# Nanobody design against ribosomal protein L7Ae

The target is ribosomal protein L7Ae from *Lutispora thermophila*.

Target sequence: MLGMAYKAGQVVTGEDTTRNAIRKNRVKLLIIAEDASDNTKKRFINSSVYYNVPYVICLTKIEMSRSLGQKIRSVAGIIDEGIAKYLMNLVENCV

Starting nanobody, numbered sequentially along the chain: EVQLVESGGGLVQPGGSLRLSCAASGRPVSTLNVGWFRQAPGQEREFVALIYSIGGDTDYSDSAKGRFTISRDNAKNTVYLQMNSLKPEDTGVYFCAAWHYRSLIHRYWGQGTQVTVSS

Here is the predicted structure of the unmutated complex.
């Protein structure tokens, strides 16, 4: 699901890119890697709360990179609302 | 499940102070991220302050920095918002919300408490 959404342009990755997308209200669900640094987690949690974007802390960086078929990434922002809702239902067991 | 009850709102003059309380039940408040949000008439609910479950770190909106302090009393299972130097622009309904550290998909909300700052 995440890899197909990425190829369809429905996911952003990278800290700067994702932060900018959150500020522009493009992100519908924020995924933060479990093994991201504490500073990264706090920065993105704060952005999530400030801009009213739901987040989950789920997946390691390696798991996220495998799902995206890309470099090691600490965060992913889901752009499409439908995909975000679907993923939120699937990842509730990560909490 | 978590239940939240706010209290401490009221009418206060500009420059005055209020302390809001958010009493939690169902879970220890120390296991939750807790935030204060406010809503003025005709406006969307906006972030005011956040206290993290781990470490007790805090974050504030630009409008709250320097004037408001969020704190936690684990023994009373309660989170406070100390509001000093209140301005008419701070008028609104203040809500507390809580969520588990790993996810902000579902928040537990209180009923809200009215804060009015006017002469």
């Amino acid at each position: 699901m995440l890899g197909m959404a990425y190829k369809a342009g429905q996911v952003v990755t990278g800290e700067d890119t994702t932060r900018n997308a959150i500020r522009k209200n493009r992100v519908k669900l924020l995924i933060i890697a479990e093994d991201a640094s504490d500073n990264t987690k706090k920065r993105f949690i704060n952005s999530s709360v400030y801009y009213n974007v739901p987040y989950v802390i789920c997946l390691t960086k390696i798991e996220m990179s495998r799902s995206l078929g890309q470099k090691i990434r600490s965060v992913a922002g889901i752009i499409d609302e439908g995909i975000a809702k679907y993923l939120m239902n699937l990842v509730e067991n990560c909490v | 499940e978590v239940q939240l009850v706010e209290s401490g709102g009221g009418l206060v003059q500009p420059g005055g102070s209020l302390r809001l309380s958010c009493a939690a039940s169902g879970r220890p408040v120390s296991t939750l991220n807790v935030g204060w949000f406010r809503q003025a008439p005709g406006q969307e609910r906006e972030f005011v302050a956040l206290i993290y479950s781990i470490g007790g770190d805090t974050d504030y909106s630009d409008s709250a920095k320097g004037r408001f302090t969020i704190s936690r009393d684990n023994a009373k299972n309660t989170v406070y918002l100390q509001m000093n130097s209140l301005k008419p622009e701070d008028t609104g309904v203040y809500f507390c919300a809580a969520w588990h550290y790993r996810s902000l998909i579902h928040r537990y909300w209180g009923q809200g408490t009215q804060v009015t700052v006017s002469s």

All structures and binding effects here are computed, and none has been measured.

## Design 1: Asn33 to Leu, Tyr101 to Ile

Changing the binder's Asn33 in CDR1 to Leu and Tyr101 in CDR3 to Ile is predicted to weaken binding greatly. In the starting design, both hydrogen-bond to target Tyr55, Tyr101 through a backbone bond, and Tyr101 also rests against target Ile57. Leucine's side chain cannot hydrogen-bond, but the variant has no reliable modelled placement, so the cause is uncertain. The starting design remains the reference.

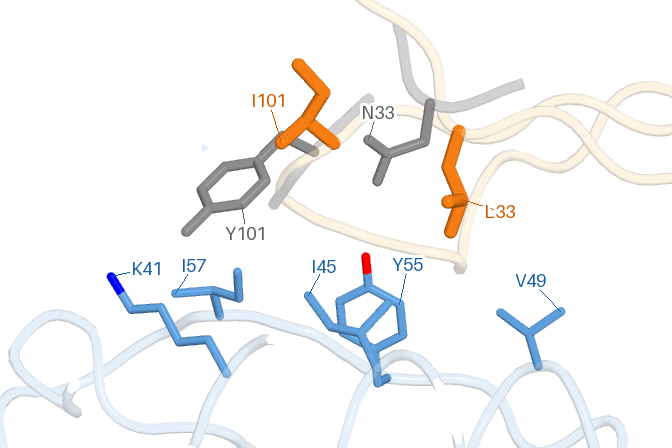
Asn33 to Leu and Tyr101 to Ile near target Ile45, Tyr55 and Ile57, with old side chains gray, new ones orange and target residues blue. Only one of the repeated predictions is pictured each time, with dashes for its possible hydrogen bonds; the text counts only contacts that most of the models share.

## Design 2: Asp57 to Tyr, Tyr101 to Pro

With Asp57 in CDR2 changed to Tyr and Tyr101 to Pro, predicted affinity is lower. Asp57 forms a salt bridge with target Lys42, which the uncharged tyrosine only grazes. Pro101 keeps the backbone bond to target Tyr55 but loses the packing on target Ile57. Either loss could matter, and neither change is kept.

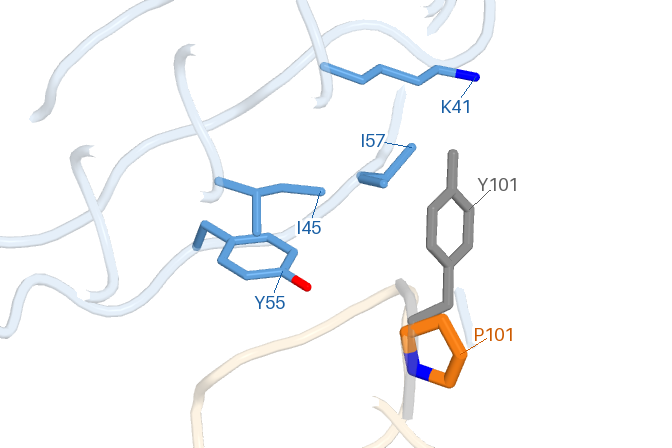
Tyr101 to Pro, shown with target Lys41, Ile45, Tyr55 and Ile57.

## Design 3: Arg107 to Gln

Arg107 to Gln, in CDR3, is predicted to weaken binding. Arginine hydrogen-bonds to Asn52 in a target loop, whereas glutamine finds no lasting partner, perhaps because it is shorter. New packing between binder Ser103 and target Val56 does not appear to compensate, and Arg107 stays.

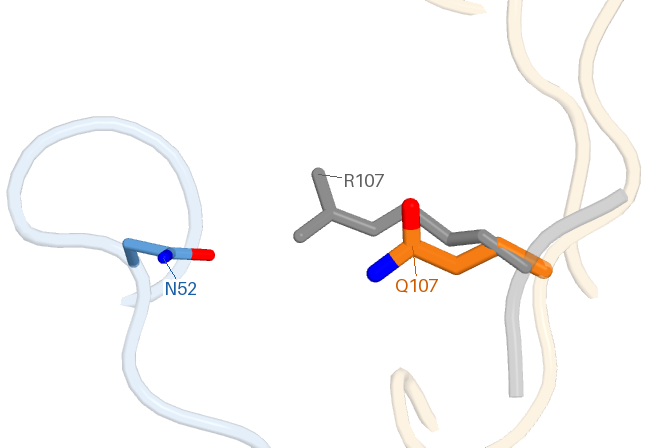
Arg107 to Gln beside target Asn52.

## Design 4: Thr31 to Arg, Ile105 to Leu

Predicted affinity is higher when Thr31 in CDR1 becomes Arg and Ile105 in CDR3 becomes Leu. Position 31 has no stable target contact before or after. Leu105 retains isoleucine's packing on target Val56 and Met88 and adds target Pro54, which binder Leu104 now touches too. Leucine's branching may fit this hydrophobic patch better, although the two changes are not separated. This design becomes the reference.

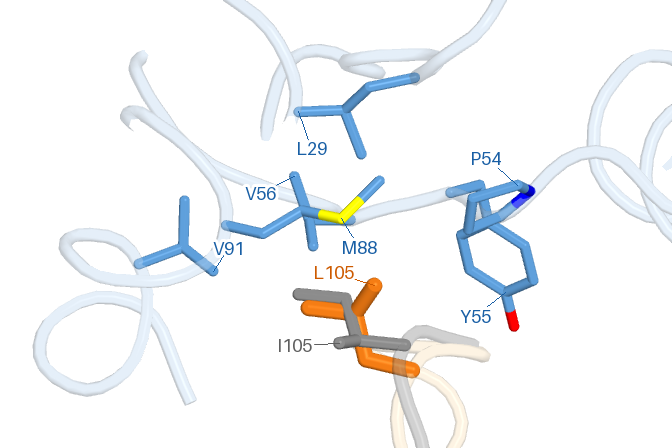
Ile105 to Leu among target Pro54, Val56 and Met88.

## Design 5: Tyr101 to Trp, Leu105 to Gly

Together, Tyr101 to Trp and Leu105 to Gly are predicted to weaken binding sharply. Glycine removes the side chain covering target Pro54, Val56 and Met88, while tryptophan adds bulk where tyrosine meets target Ile57. The complex cannot be modelled with confidence, so these are only possible causes. Both changes are dropped.

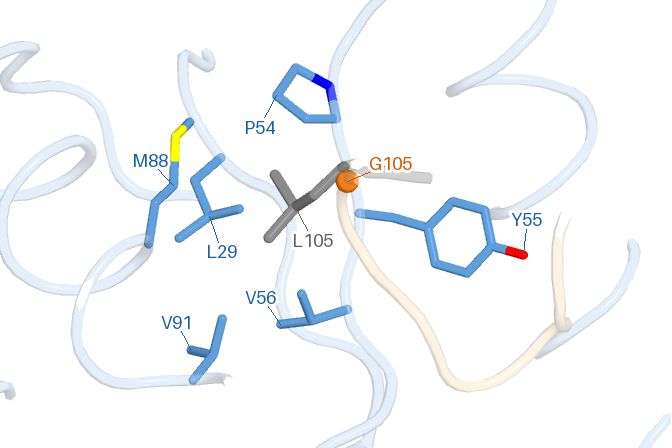
Leu105 to Gly, overlaid on the earlier design's pose, with target Pro54, Val56 and Met88.

## Design 6: Leu104 to Met

Leu104 to Met, in CDR3, is predicted to strengthen binding. Like leucine, methionine packs against target Val49 and Tyr55 and shares a backbone-to-backbone hydrogen bond with that tyrosine, but it gives up target Pro54. The contacts do not explain the gain, though a flexible, unbranched chain may settle more easily here. Met104 joins the reference.

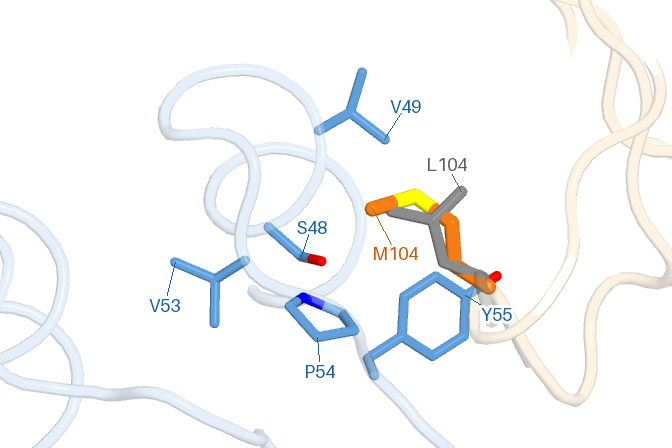
Leu104 to Met near target Val49, Pro54 and Tyr55.

## Design 7: Ile54 to Thr, Gly55 to Asp

Changing Ile54 to Thr and Gly55 to Asp, both in CDR2, gives higher predicted affinity. Neither original residue holds a steady target contact, nor does Thr54. Asp55 forms a salt bridge with target Lys42, while binder Asp57 keeps its own bridge but no longer packs against the lysine. The extra negative charge there is a plausible cause, though Thr54 may contribute. Both changes enter the reference.

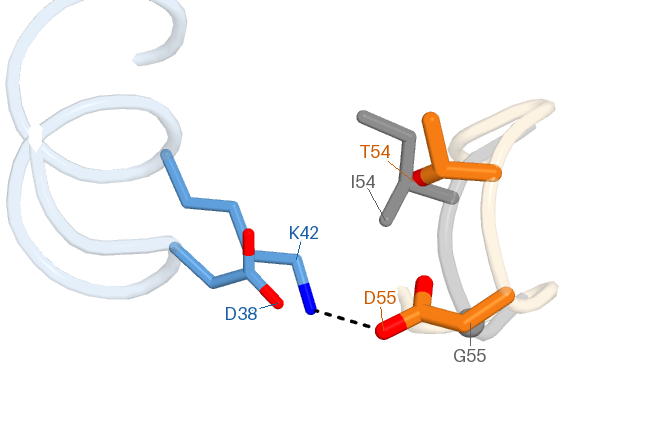
Ile54 to Thr and Gly55 to Asp, with target Asp38 and Lys42.

## Design 8: Tyr52 to Phe, Asp57 to Glu

Tyr52 to Phe with Asp57 to Glu, both in CDR2, leaves predicted affinity about the same. Phenylalanine loses tyrosine's hydrogen bond to the backbone of target Lys42, but still packs on target Lys42 and Ile45 and adds target Asn46. Glu57 preserves the salt bridge and also lies against the lysine. Keeping the ring and the charge seems sufficient, and the reference stands.

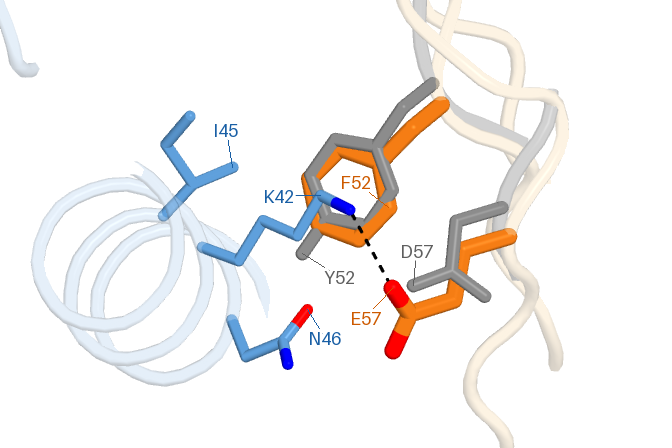
Tyr52 to Phe and Asp57 to Glu beside target Lys42, Ile45 and Asn46.

## Design 9: Tyr52 to Asp, Leu105 to Pro

Predicted affinity is much lower with Tyr52 changed to Asp and Leu105 to Pro. Asp52 trades the ring's packing and hydrogen bond for a salt bridge to target Lys42. Pro105 still touches target Val56 and Met88, along with Pro54, but may constrain the loop. Some contacts appear elsewhere, while binder Phe37, Asp59 and Trp99 lose their packing on target Val49, Asn46 and Tyr55, respectively. Either change could drive this rearrangement, and neither is retained.

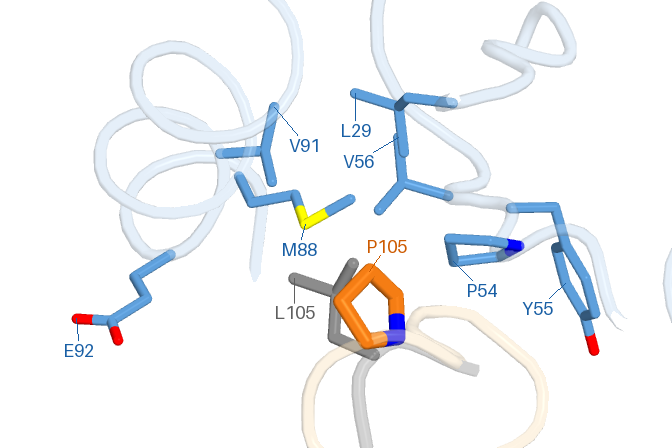
Leu105 to Pro among target Pro54, Val56 and Met88.

## Design 10: Asp57 to Glu

On its own, Asp57 to Glu has essentially no effect on predicted affinity. Either acid forms the salt bridge to target Lys42, whose flexible side chain can probably accommodate both lengths. This suggests that Phe52 in design 8 is also roughly neutral. The reference keeps Asp57.

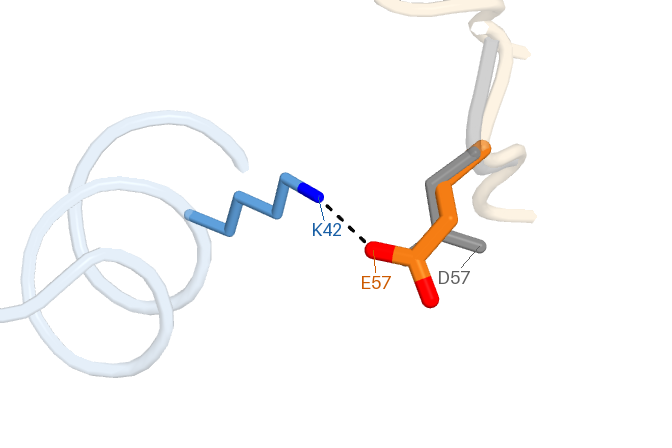
Asp57 to Glu next to target Lys42.

## Design 11: Arg107 to Tyr

Replacing Arg107 with Tyr is predicted to weaken binding greatly. The ring merely brushes target Asn52, without arginine's hydrogen bond. Binder Asp59 also loses its packing on target Asn46, and Met104 its packing on target Val49. As with glutamine, arginine's reach and bonding appear hard to replace, so it stays.

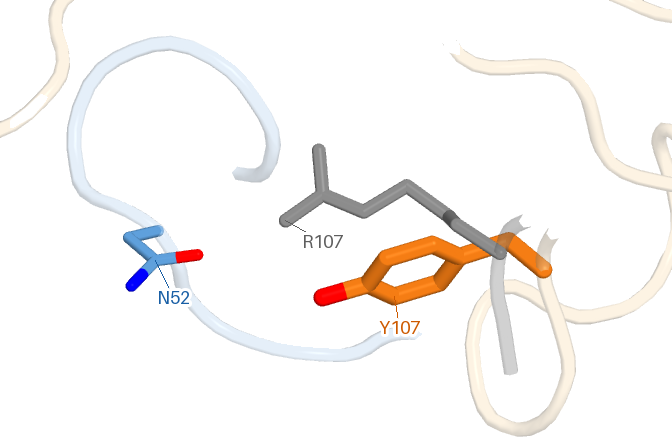
Arg107 to Tyr beside target Asn52.

## Design 12: Tyr52 to Arg, Asp57 to Glu

Combining Tyr52 to Arg with Asp57 to Glu lowers predicted affinity. Arg52 hydrogen-bonds to target Asn46, but loses target Ile45 and puts a positive charge against target Lys42. Glu57 keeps its salt bridge to that lysine, while binder Asp55 loses its own. Since Glu57 alone is neutral, arginine is the likely cause, perhaps through repulsion and the missing ring. The pair is not kept.

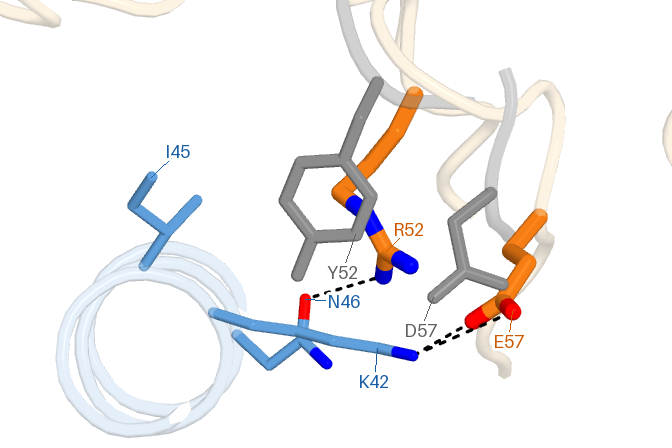
Tyr52 to Arg and Asp57 to Glu near target Lys42, Ile45 and Asn46.

## Design 13: Asp55 to Phe

Asp55 to Phe is predicted to weaken binding. The salt bridge to target Lys42 disappears, and the ring makes only glancing contact with target Asp38. Binder Asp57 regains its packing on the lysine, apparently without making up the loss. This supports a role for the acid in design 7, and Asp55 remains.

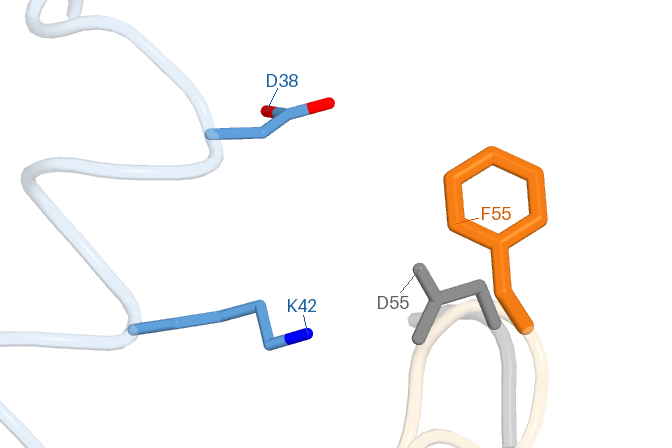
Asp55 to Phe, with target Asp38 and Lys42.

## Design 14: Tyr101 to Ile, Leu105 to Ile

When Tyr101 and Leu105 both become Ile, predicted affinity is lower. Ile101 holds the backbone bond to target Tyr55 but, like proline earlier, loses target Ile57. Ile105 touches target Val56 and Met88 just as leucine does. The lost packing may be responsible, but the return to Ile105 also undoes part of design 4. The reference is unchanged.

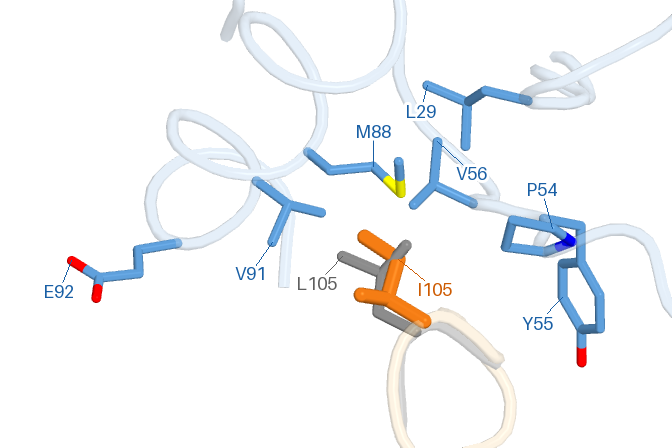
Leu105 to Ile near target Pro54, Val56 and Met88.

## Design 15: Met104 to Val

Predicted affinity falls with Met104 to Val. In the current reference, methionine spans target Ser48, Val49 and Tyr55. Valine keeps the packing and backbone bond with Tyr55 and picks up target Pro54, but seems too short to reach the helix carrying Ser48 and Val49. Binder Arg102 and Ser103 gain contacts, while Arg107 loses its bond to target Asn52. Met104 is retained.

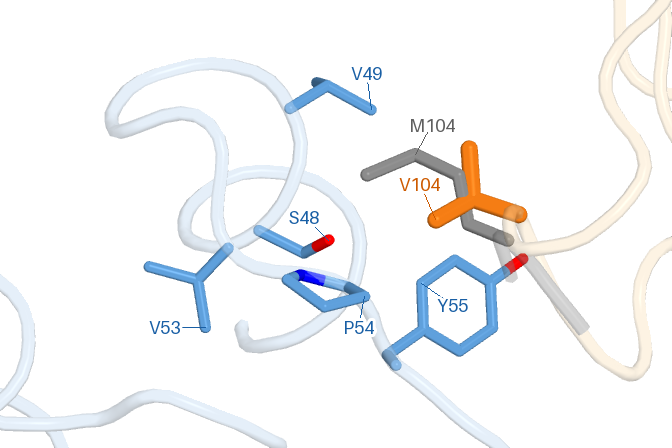
Met104 to Val among target Ser48, Val49, Pro54 and Tyr55.

## Design 16: Asn33 to Gly, Arg102 to Ser

Asn33 to Gly together with Arg102 to Ser, in CDR3, is predicted to weaken binding severely. Glycine gives up the hydrogen bond to target Tyr55. Ser102 keeps the backbone-to-backbone bond with target Ile57, but loses arginine's additional bond to that backbone and its salt bridge to target Glu34. Both losses may contribute, and both changes are discarded.

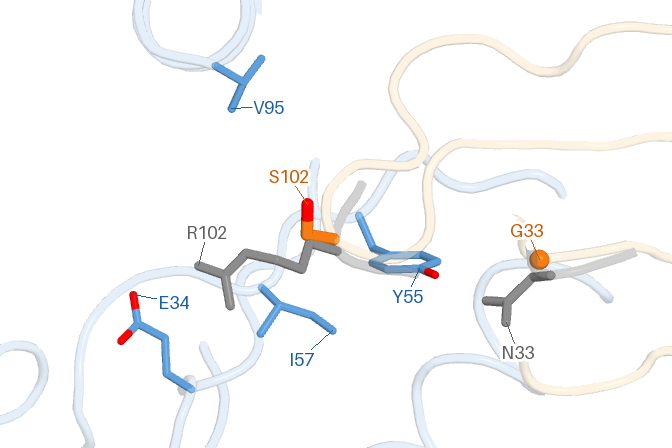
Asn33 to Gly and Arg102 to Ser, with target Glu34, Tyr55 and Ile57.

## Design 17: Asn33 to Asp

With Asn33 changed to Asp, predicted affinity is lower. The hydrogen bond to target Tyr55 gives way to faint contact with it and target Ile45. The side chains are similar in size, so the site probably prefers a neutral amide that can donate a hydrogen bond. Asn33 stays.

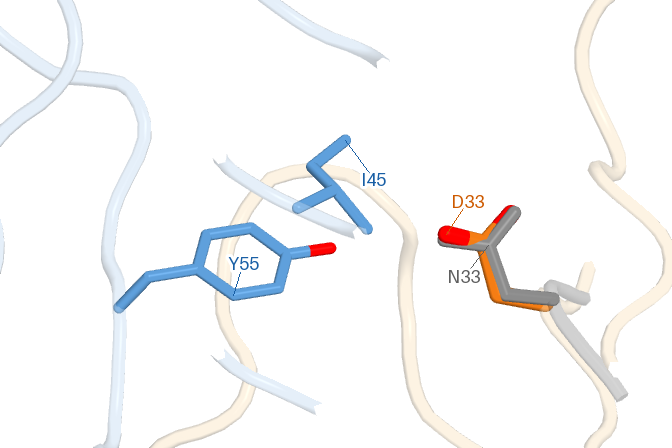
Asn33 to Asp near target Ile45 and Tyr55.

## What the target wants from a binder

Design 7 is the best overall, carrying Thr31 to Arg, Ile54 to Thr, Gly55 to Asp, Leu104 to Met and Ile105 to Leu. Its predicted affinity is far higher than the starting design's, and its interface is modelled with confidence.

Final sequence: EVQLVESGGGLVQPGGSLRLSCAASGRPVSRLNVGWFRQAPGQEREFVALIYSTDGDTDYSDSAKGRFTISRDNAKNTVYLQMNSLKPEDTGVYFCAAWHYRSMLHRYWGQGTQVTVSS

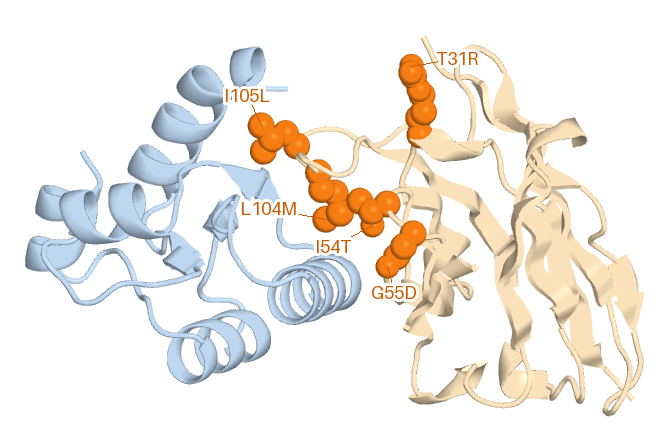
The final complex, with the target pale blue, the binder pale orange and side chains that differ from the start as orange spheres.

The predictions favor a CDR3 that hydrogen-bonds along the target strand from Tyr55 to Ile57, with Met104 reaching target Val49 and Leu105 covering target Val56 and Met88. Binder Asn33 and Trp99 also bond to target Tyr55, and framework Phe37 and Phe47 pack on target Val49. Arg107 is preferred opposite target Asn52. Tyr101 and Arg102 look worth keeping, though neither is changed alone.

Around target Lys42, the predictions favor Asp at binder position 55, either acid at 57, and Tyr or Phe at 52. They disfavor removing those acids, charging position 52 or 33, and shortening 104 to Val. Gly or Pro at 105 also looks risky, although each is tried only alongside another change.